Side-chain substitutions in a minibinder against a PUL domain-containing protein

The target is a PUL domain-containing protein from Opisthokonta, and the sequence used may be just one domain of it. The site lies mostly on helices, with some loop residues, and mixes hydrophobic, polar and charged side chains.

Target sequence: MRDGNLRAAIILLVSSSFLDESHNNVRVAASSLLFNLSLANRKARKDSKPSLSGDDELELAASVVEAISLEEKSAEALHGMLLALGHLVYGTALDGELPDLLQAVGAEDSILAKKSKFPGEKLVTEVGAELLGKGLRKP

Starting binder, a 72-residue helical miniprotein: DFFERVPDSPEDFLDYFIDSAIDFFVVLADNDSRQVSLVEDLYRFILENSGDDETKEFVDRLYEDYLRRRRR

Computed backbone of the complex, before any changes:
Amino acid sequence: MRDGNLRAAIILLVSSSFLDESHNNVRVAASSLLFNLSLANRKARKDSKPSLSGDDELELAASVVEAISLEEKSAEALHGMLLALGHLVYGTALDGELPDLLQAVGAEDSILAKKSKFPGEKLVTEVGAELLGKGLRKP
Amino acid sequence: DFFERVPDSPEDFLDYFIDSAIDFFVVLADNDSRQVSLVEDLYRFILENSGDDETKEFVDRLYEDYLRRRRR
Repeated sequence: MRDGNLRAAIILLVSSSFLDESHNNVRVAASSLLFNLSLANRKARKDSKPSLSGDDELELAASVVEAISLEEKSAEALHGMLLALGHLVYGTALDGELPDLLQAVGAEDSILAKKSKFPGEKLVTEVGAELLGKGLRKP
Repeated sequence: DFFERVPDSPEDFLDYFIDSAIDFFVVLADNDSRQVSLVEDLYRFILENSGDDETKEFVDRLYEDYLRRRRR
């Protein structure tokens, strides 16, 4: 049982490069993997059994924001990326650091830009609005 | 709403992640991805974490086919 954290970190480190794949279905599959990783991490933290370090969570969040900023064609891929970001930040114990990182990498501006670019796509606009209203800011 | 649901079963999260990794691997291999090291990393991850021999045999065959197509 080699370290699931090592594998997750490898996938994280290359995530932006596979998100450059020309095929939409590849990028959708990548966004689903990111979403499921974020869910697994959130559940692990809820159960007090974290699988990612705090630094890994920060790197993953930054990579997801970069993927959001780069995705210009697929609302479905954006949907998965936005869900992944939300589950990474929602309720996290890394309060002070994660909001500061997200501000530094321009997460709100990226989400606003994608909401504007895909105004008829509920998969983007509704999840994006939820992120801007609740998910990026910590109580 | 979108962020309020978290699956109930903690034992299933590794399985969900492994299943997602398998799905991504299949899509990458079927599209002849040029990211050879990513495909190899996913292949190794699936073999190390899957407990199902049928899945391992499927992934082995798909990886061999992927490598064969890339050797033109």

Every structure and binding change below came from a computational model, and none was observed experimentally. Each design was made from the best binder so far, the current lead, and compared with it.

Design 1. Phe3Leu altered a first-helix ring that lay against target Leu83, Gly86, His87, Tyr90, Val127, Glu130 and Leu131. Predicted affinity was essentially unaltered, and the starting binder remained the current lead. Leucine kept Gly86, Tyr90, Glu130 and a backbone hydrogen bond to target Arg42. Binder Phe2 took over His87 and Leu131, and binder Glu4 paired with target Lys134, which may have compensated for the smaller side chain.

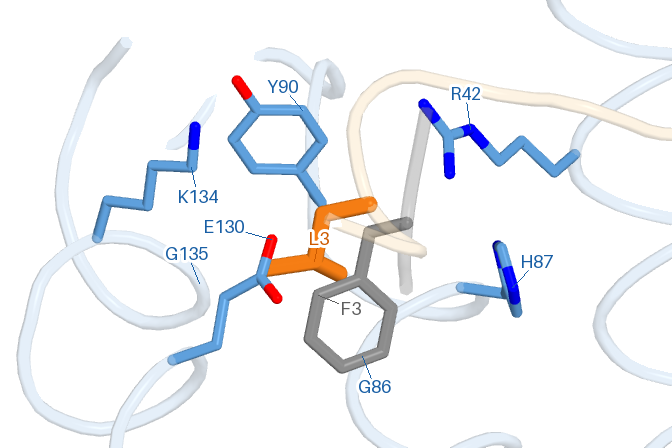
Phe3Leu near target Arg42, His87, Tyr90 and Glu130, with the old side chain gray, the new one orange and target residues blue. Each close-up shows one of several predicted models, with close polar atoms joined by dashes; only those that persist from model to model count as bonds in the text.

Design 2. Val27Phe replaced a second-helix valine that sat against target Asn25, Val26 and Ala29. The modelled complex was likely looser than with the current lead, so valine stayed. The variant could not be placed reliably, leaving its contacts unknown. A ring was plausibly too bulky for this close approach to the target helix.

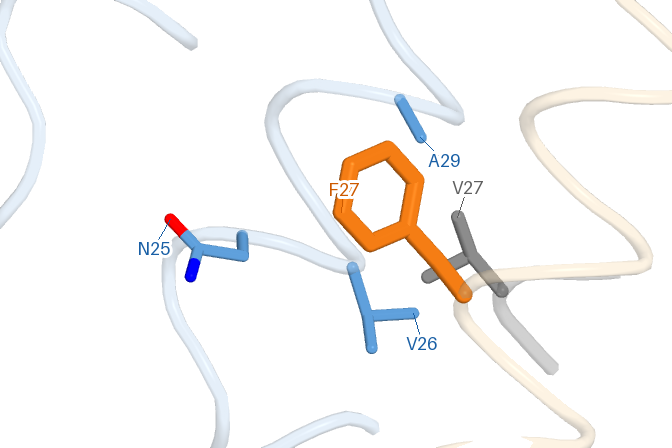
Val27Phe with target Asn25, Val26 and Ala29.

Design 3. Phe3Asn came together with Ser20Asp. Phe3 occupied the patch around target His87 and Tyr90, while Ser20, in the second helix, touched target Leu33 and hydrogen-bonded to Asn36. As a result of the pair, predicted affinity decreased, and neither was kept. No trustworthy binding geometry emerged. A polar amide in a largely hydrophobic patch and a charge beside Leu33 could each have been costly, but their effects could not be separated.

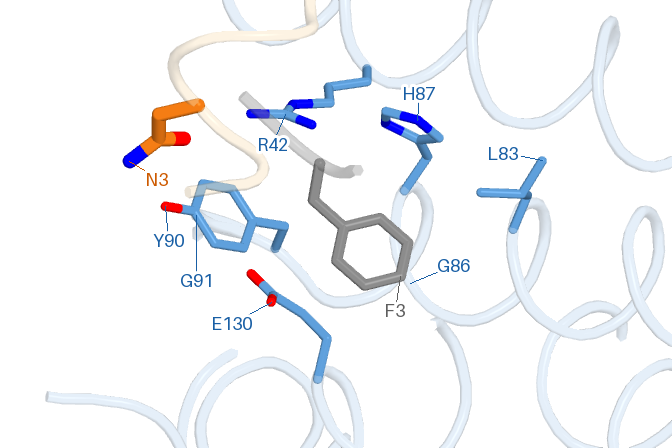
Phe3Asn, laid onto the earlier design's pose, with target Leu83, His87, Tyr90 and Glu130.

Design 4. Tyr16Arg replaced a second-helix tyrosine that only grazed target Asn36. Against the current lead, the variant was predicted to bind tighter, and it took over. Arginine formed a hydrogen bond to Asn36. That bond need not have been the cause, since exchanging a poorly engaged ring for a more hydrophilic side chain might itself have helped.

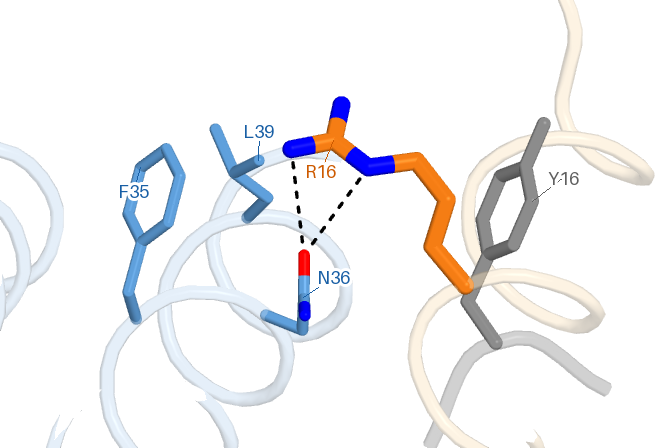
Tyr16Arg with target Phe35, Asn36 and Leu39.

Design 5. Pro7Leu changed a first-helix proline that by then had only slight contact with target Leu39. The binder's computed hold on the target was stronger, and this became the current lead. Leucine merely brushed target Lys43, and binder Val6 eased off target Arg42, so contacts did not explain the gain. Proline lacks a backbone NH, and removing it perhaps let the helix form more regularly.

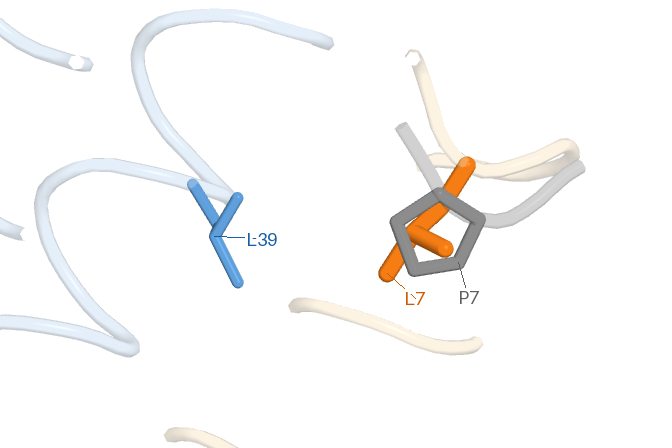
Pro7Leu beside target Leu39.

Design 6. Phe2Ile and Val6Gln were made together in the first helix. Phe2 had rested on target Glu126, Val127 and Glu130, while Val6 hardly reached target Arg42. Binding rose sharply, per the model, and both were carried forward. Ile2 kept Val127 and Glu130, adding a backbone hydrogen bond to the latter. Gln6 lay against target Phe35 and Leu83 and hydrogen-bonded to His87. Binder Phe3 lost its backbone bond to Arg42, but binder Glu4 gained a salt bridge there, and Leu7 settled onto target Lys43. Glutamine's reach and polar tip probably suited this mixed surface, although neither substitution was tested alone.

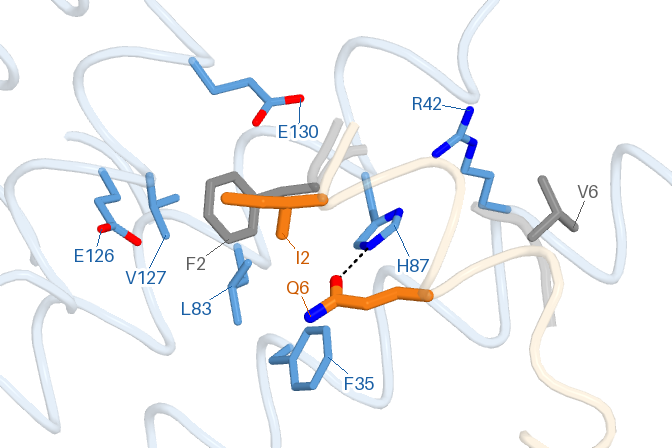
Phe2Ile and Val6Gln with target Phe35, Leu83, His87, Val127 and Glu130.

Design 7. Phe13Val replaced a second-helix ring that covered target Leu39, Ala40 and Lys43. Predicted affinity was compromised, and Phe13 stayed. Valine still met Leu39 and Ala40 but fell short of Lys43. The binder also lost the Glu4 salt bridge to target Arg42 and the Gln6 hydrogen bond to target His87, suggesting that the ring helped seat the neighboring first helix.

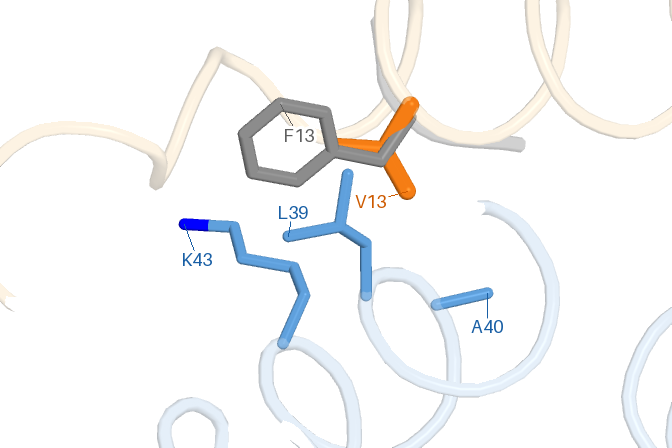
Phe13Val with target Leu39, Ala40 and Lys43.

Design 8. Phe17Gly was combined with Gln35Asn. Phe17, in the second helix, nestled among target Leu6, Ala9, Leu33, Asn36 and Leu37. Gln35, in the following loop, hydrogen-bonded to the target's Ser17 backbone and to Glu21. The complex was predicted to be looser than with the current lead, and both were dropped. Gly17 scarcely met the target, and Asn35 only skimmed target Ser16 and Glu21. An emptied hydrophobic pocket, glycine's poor helix propensity and the shortened amide could all have contributed.

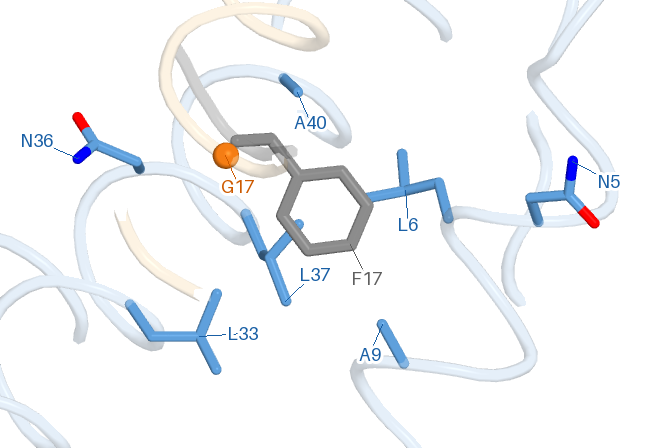
Phe17Gly with target Leu6, Ala9, Leu33, Asn36 and Leu37.

Design 9. Gln35Ser changed only that loop glutamine, the partner of target Ser17 and Glu21. Computed affinity decreased, so glutamine was retained. Serine made no lasting contact, and nearby binder Ser33 lost its own hydrogen bond to Glu21. As with asparagine, the side chain was polar but apparently too short to span the gap.

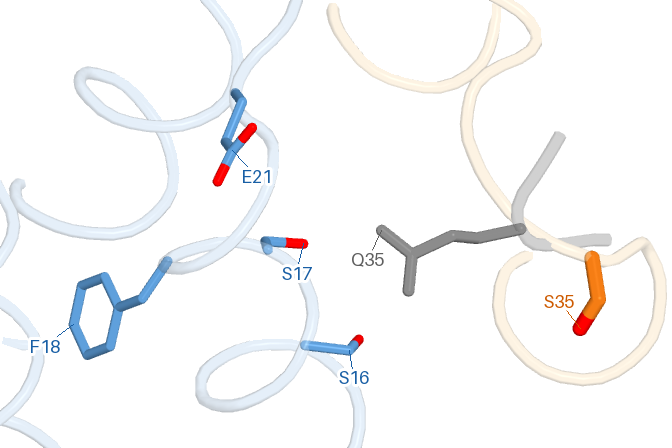
Gln35Ser with target Ser16, Ser17, Phe18 and Glu21.

Design 10. Ser20Glu replaced the serine that fitted against target Leu33 and Asn36 and hydrogen-bonded to the latter. The variant was predicted to bind far more weakly than the current lead and was discarded. Glutamate still touched both residues, but its hydrogen bond went to target Ser32 instead. Partly burying a larger, charged group without a positive partner was the likely cost, which would also fit the aspartate in design 3.

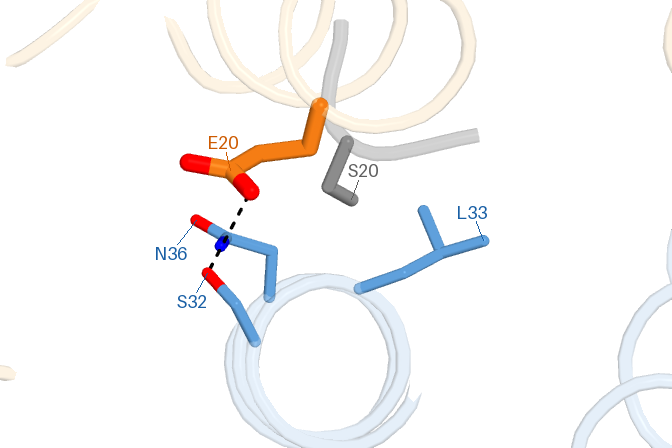
Ser20Glu with target Ser32, Leu33 and Asn36.

Design 11. Asp41Leu swapped a third-helix aspartate that leaned on target Leu12. The binder's modelled hold was about unchanged, and the current lead stood. Leucine touched the same residue and gained no other partner. The position was probably too peripheral for a better hydrophobic match to matter.

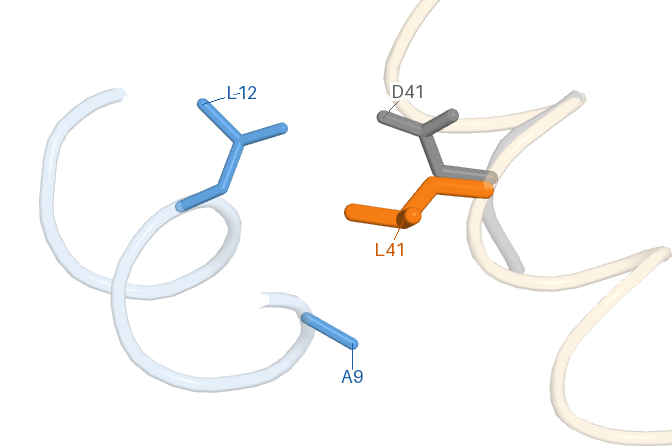
Asp41Leu with target Ala9 and Leu12.

Design 12. Asp15Leu replaced a second-helix aspartate that formed a salt bridge with target Arg2. Binding held about steady, per the model, and leucine was not adopted. It found no consistent partner on the target. The lost bridge, to a loop at the target's N-terminus, was presumably exposed to water and worth little.

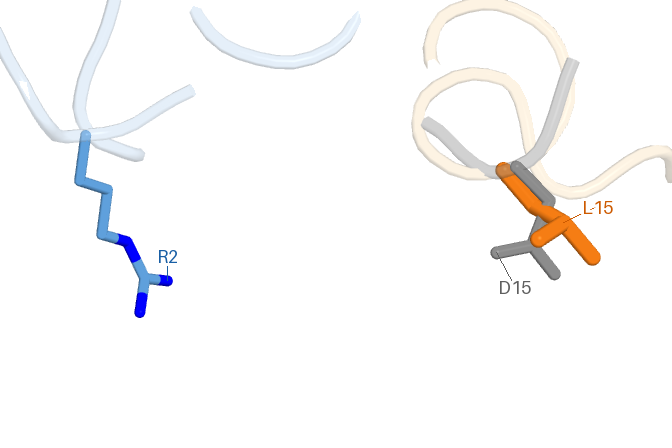
Asp15Leu beside target Arg2.

Design 13. Phe24Tyr added a hydroxyl to a second-helix ring lying on target Ala29, Ala30 and Leu33. Predicted affinity was much the same, so Phe24 stayed. Tyrosine kept those contacts, reached target Val14 and hydrogen-bonded to target Ser17. The new bond may only have repaid the cost of taking the hydroxyl out of water.

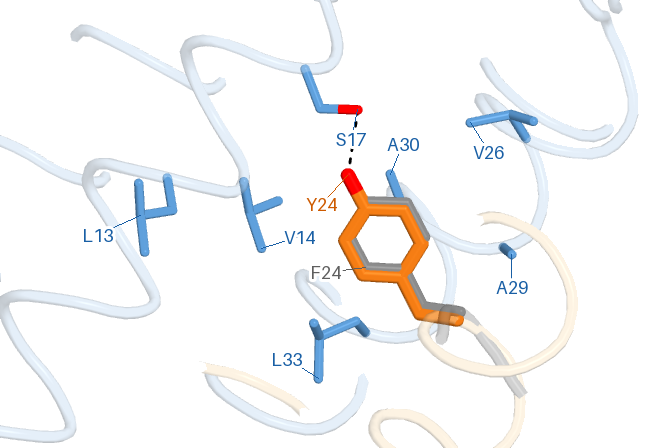
Phe24Tyr with target Val14, Ser17, Ala29, Ala30 and Leu33.

Design 14. Asp1Ser changed the binder's first residue, which sat near the like-charged target Glu130 and formed a salt bridge with target Lys134. The modelled complex was likely no different in strength from the current lead's, and Asp1 remained. Serine hydrogen-bonded to Glu130. Giving up both a repulsion and an attraction at a chain end plausibly came out even.

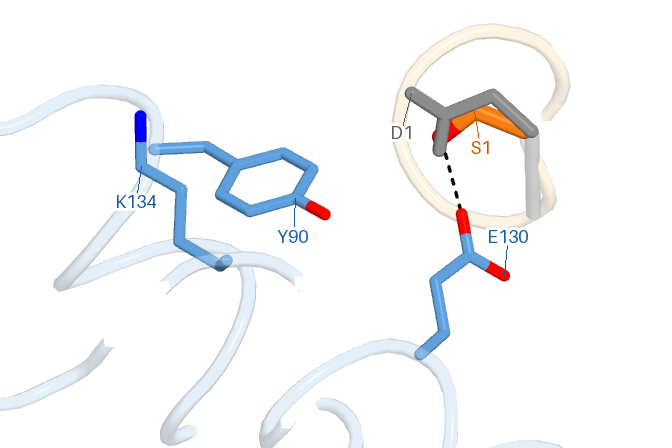
Asp1Ser with target Tyr90, Glu130 and Lys134.

Design 15. Leu14Met replaced a second-helix leucine that touched target Arg2 and Asp3. Computed affinity held at about the same level, and the substitution was not kept. Methionine lay against target Met1 instead, while binder Asp15 lost its bridge to Arg2. This end of the target seemed adaptable enough to accept either side chain.

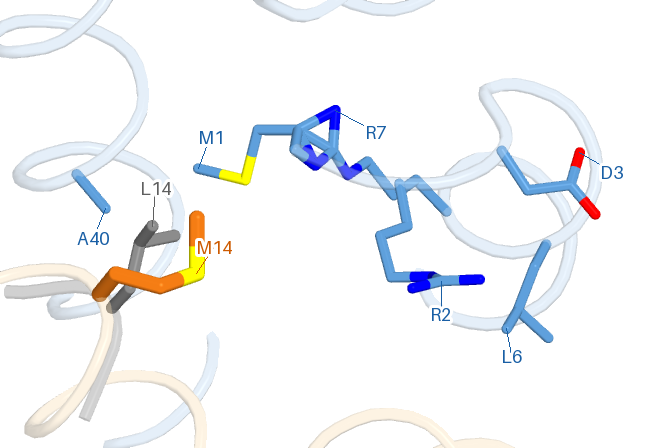
Leu14Met with target Met1, Arg2 and Asp3.

Design 16. Glu48Met altered a third-helix glutamate in marginal contact with target Met1. The variant and the current lead were predicted to bind about equally, so glutamate stayed. Methionine came only lightly against target Asp3 and Asn5. Neither side chain appeared to engage enough surface to count.

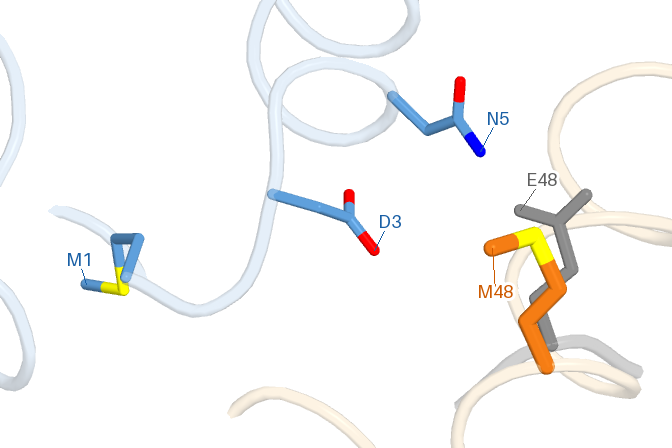
Glu48Met with target Met1, Asp3 and Asn5.

Design 17. Arg16Asn replaced the arginine from design 4, which hydrogen-bonded to target Asn36. The binder's predicted hold was essentially unchanged, and arginine was retained. Asparagine lost the bond and made only faint contact with Asn36. That suggested the earlier gain owed more to replacing tyrosine than to arginine's charge or hydrogen bond.

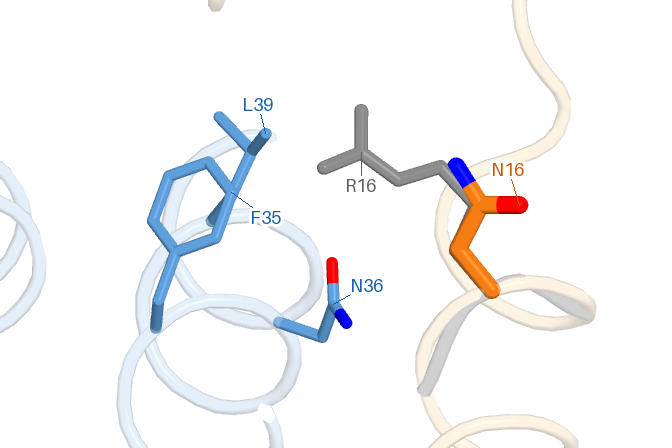
Arg16Asn with target Phe35, Asn36 and Leu39.

The best binder overall was design 6, carrying Phe2Ile, Val6Gln, Pro7Leu and Tyr16Arg. It was predicted to bind far better than the starting binder, with a confidently modelled interface.

Final sequence: DIFERQLDSPEDFLDRFIDSAIDFFVVLADNDSRQVSLVEDLYRFILENSGDDETKEFVDRLYEDYLRRRRR

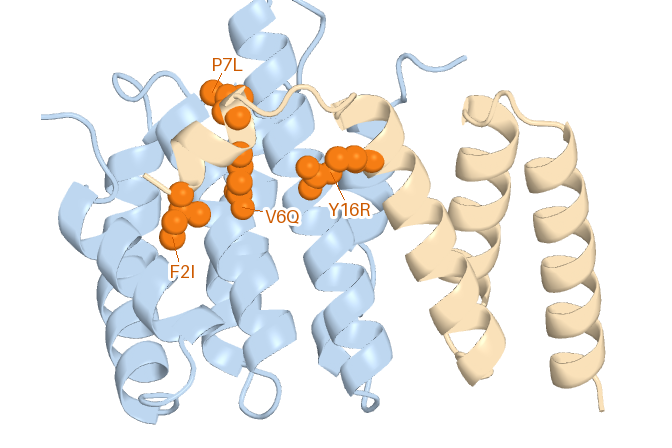
The whole final complex, with the target pale blue, the binder pale orange and side chains that differ from the start shown as orange spheres.

The predictions favored a binder whose second helix laid large hydrophobic side chains along the target: Phe13 over target Leu39, Ala40 and Lys43, an aromatic ring at 24 over target Ala29, Ala30 and Leu33, and probably Phe17 in the pocket by target Leu37, though it was never changed alone. Among these they favored a small, neutral Ser20 facing target Asn36, a compact Val27 and a hydrophilic residue at 16. In the loop, Gln35 supplied the length to reach target Ser17 and Glu21.

In the binder's first helix, they favored Ile2 together with Gln6, which reached target His87, along with phenylalanine or leucine at 3 and leucine over proline at 7. Binder positions 1, 14, 15, 41 and 48 were indifferent to the one substitution tried at each. The changes to avoid, by these predictions, were an acidic side chain at 20, a bulky ring at 27, and shorter side chains at 13 or 35.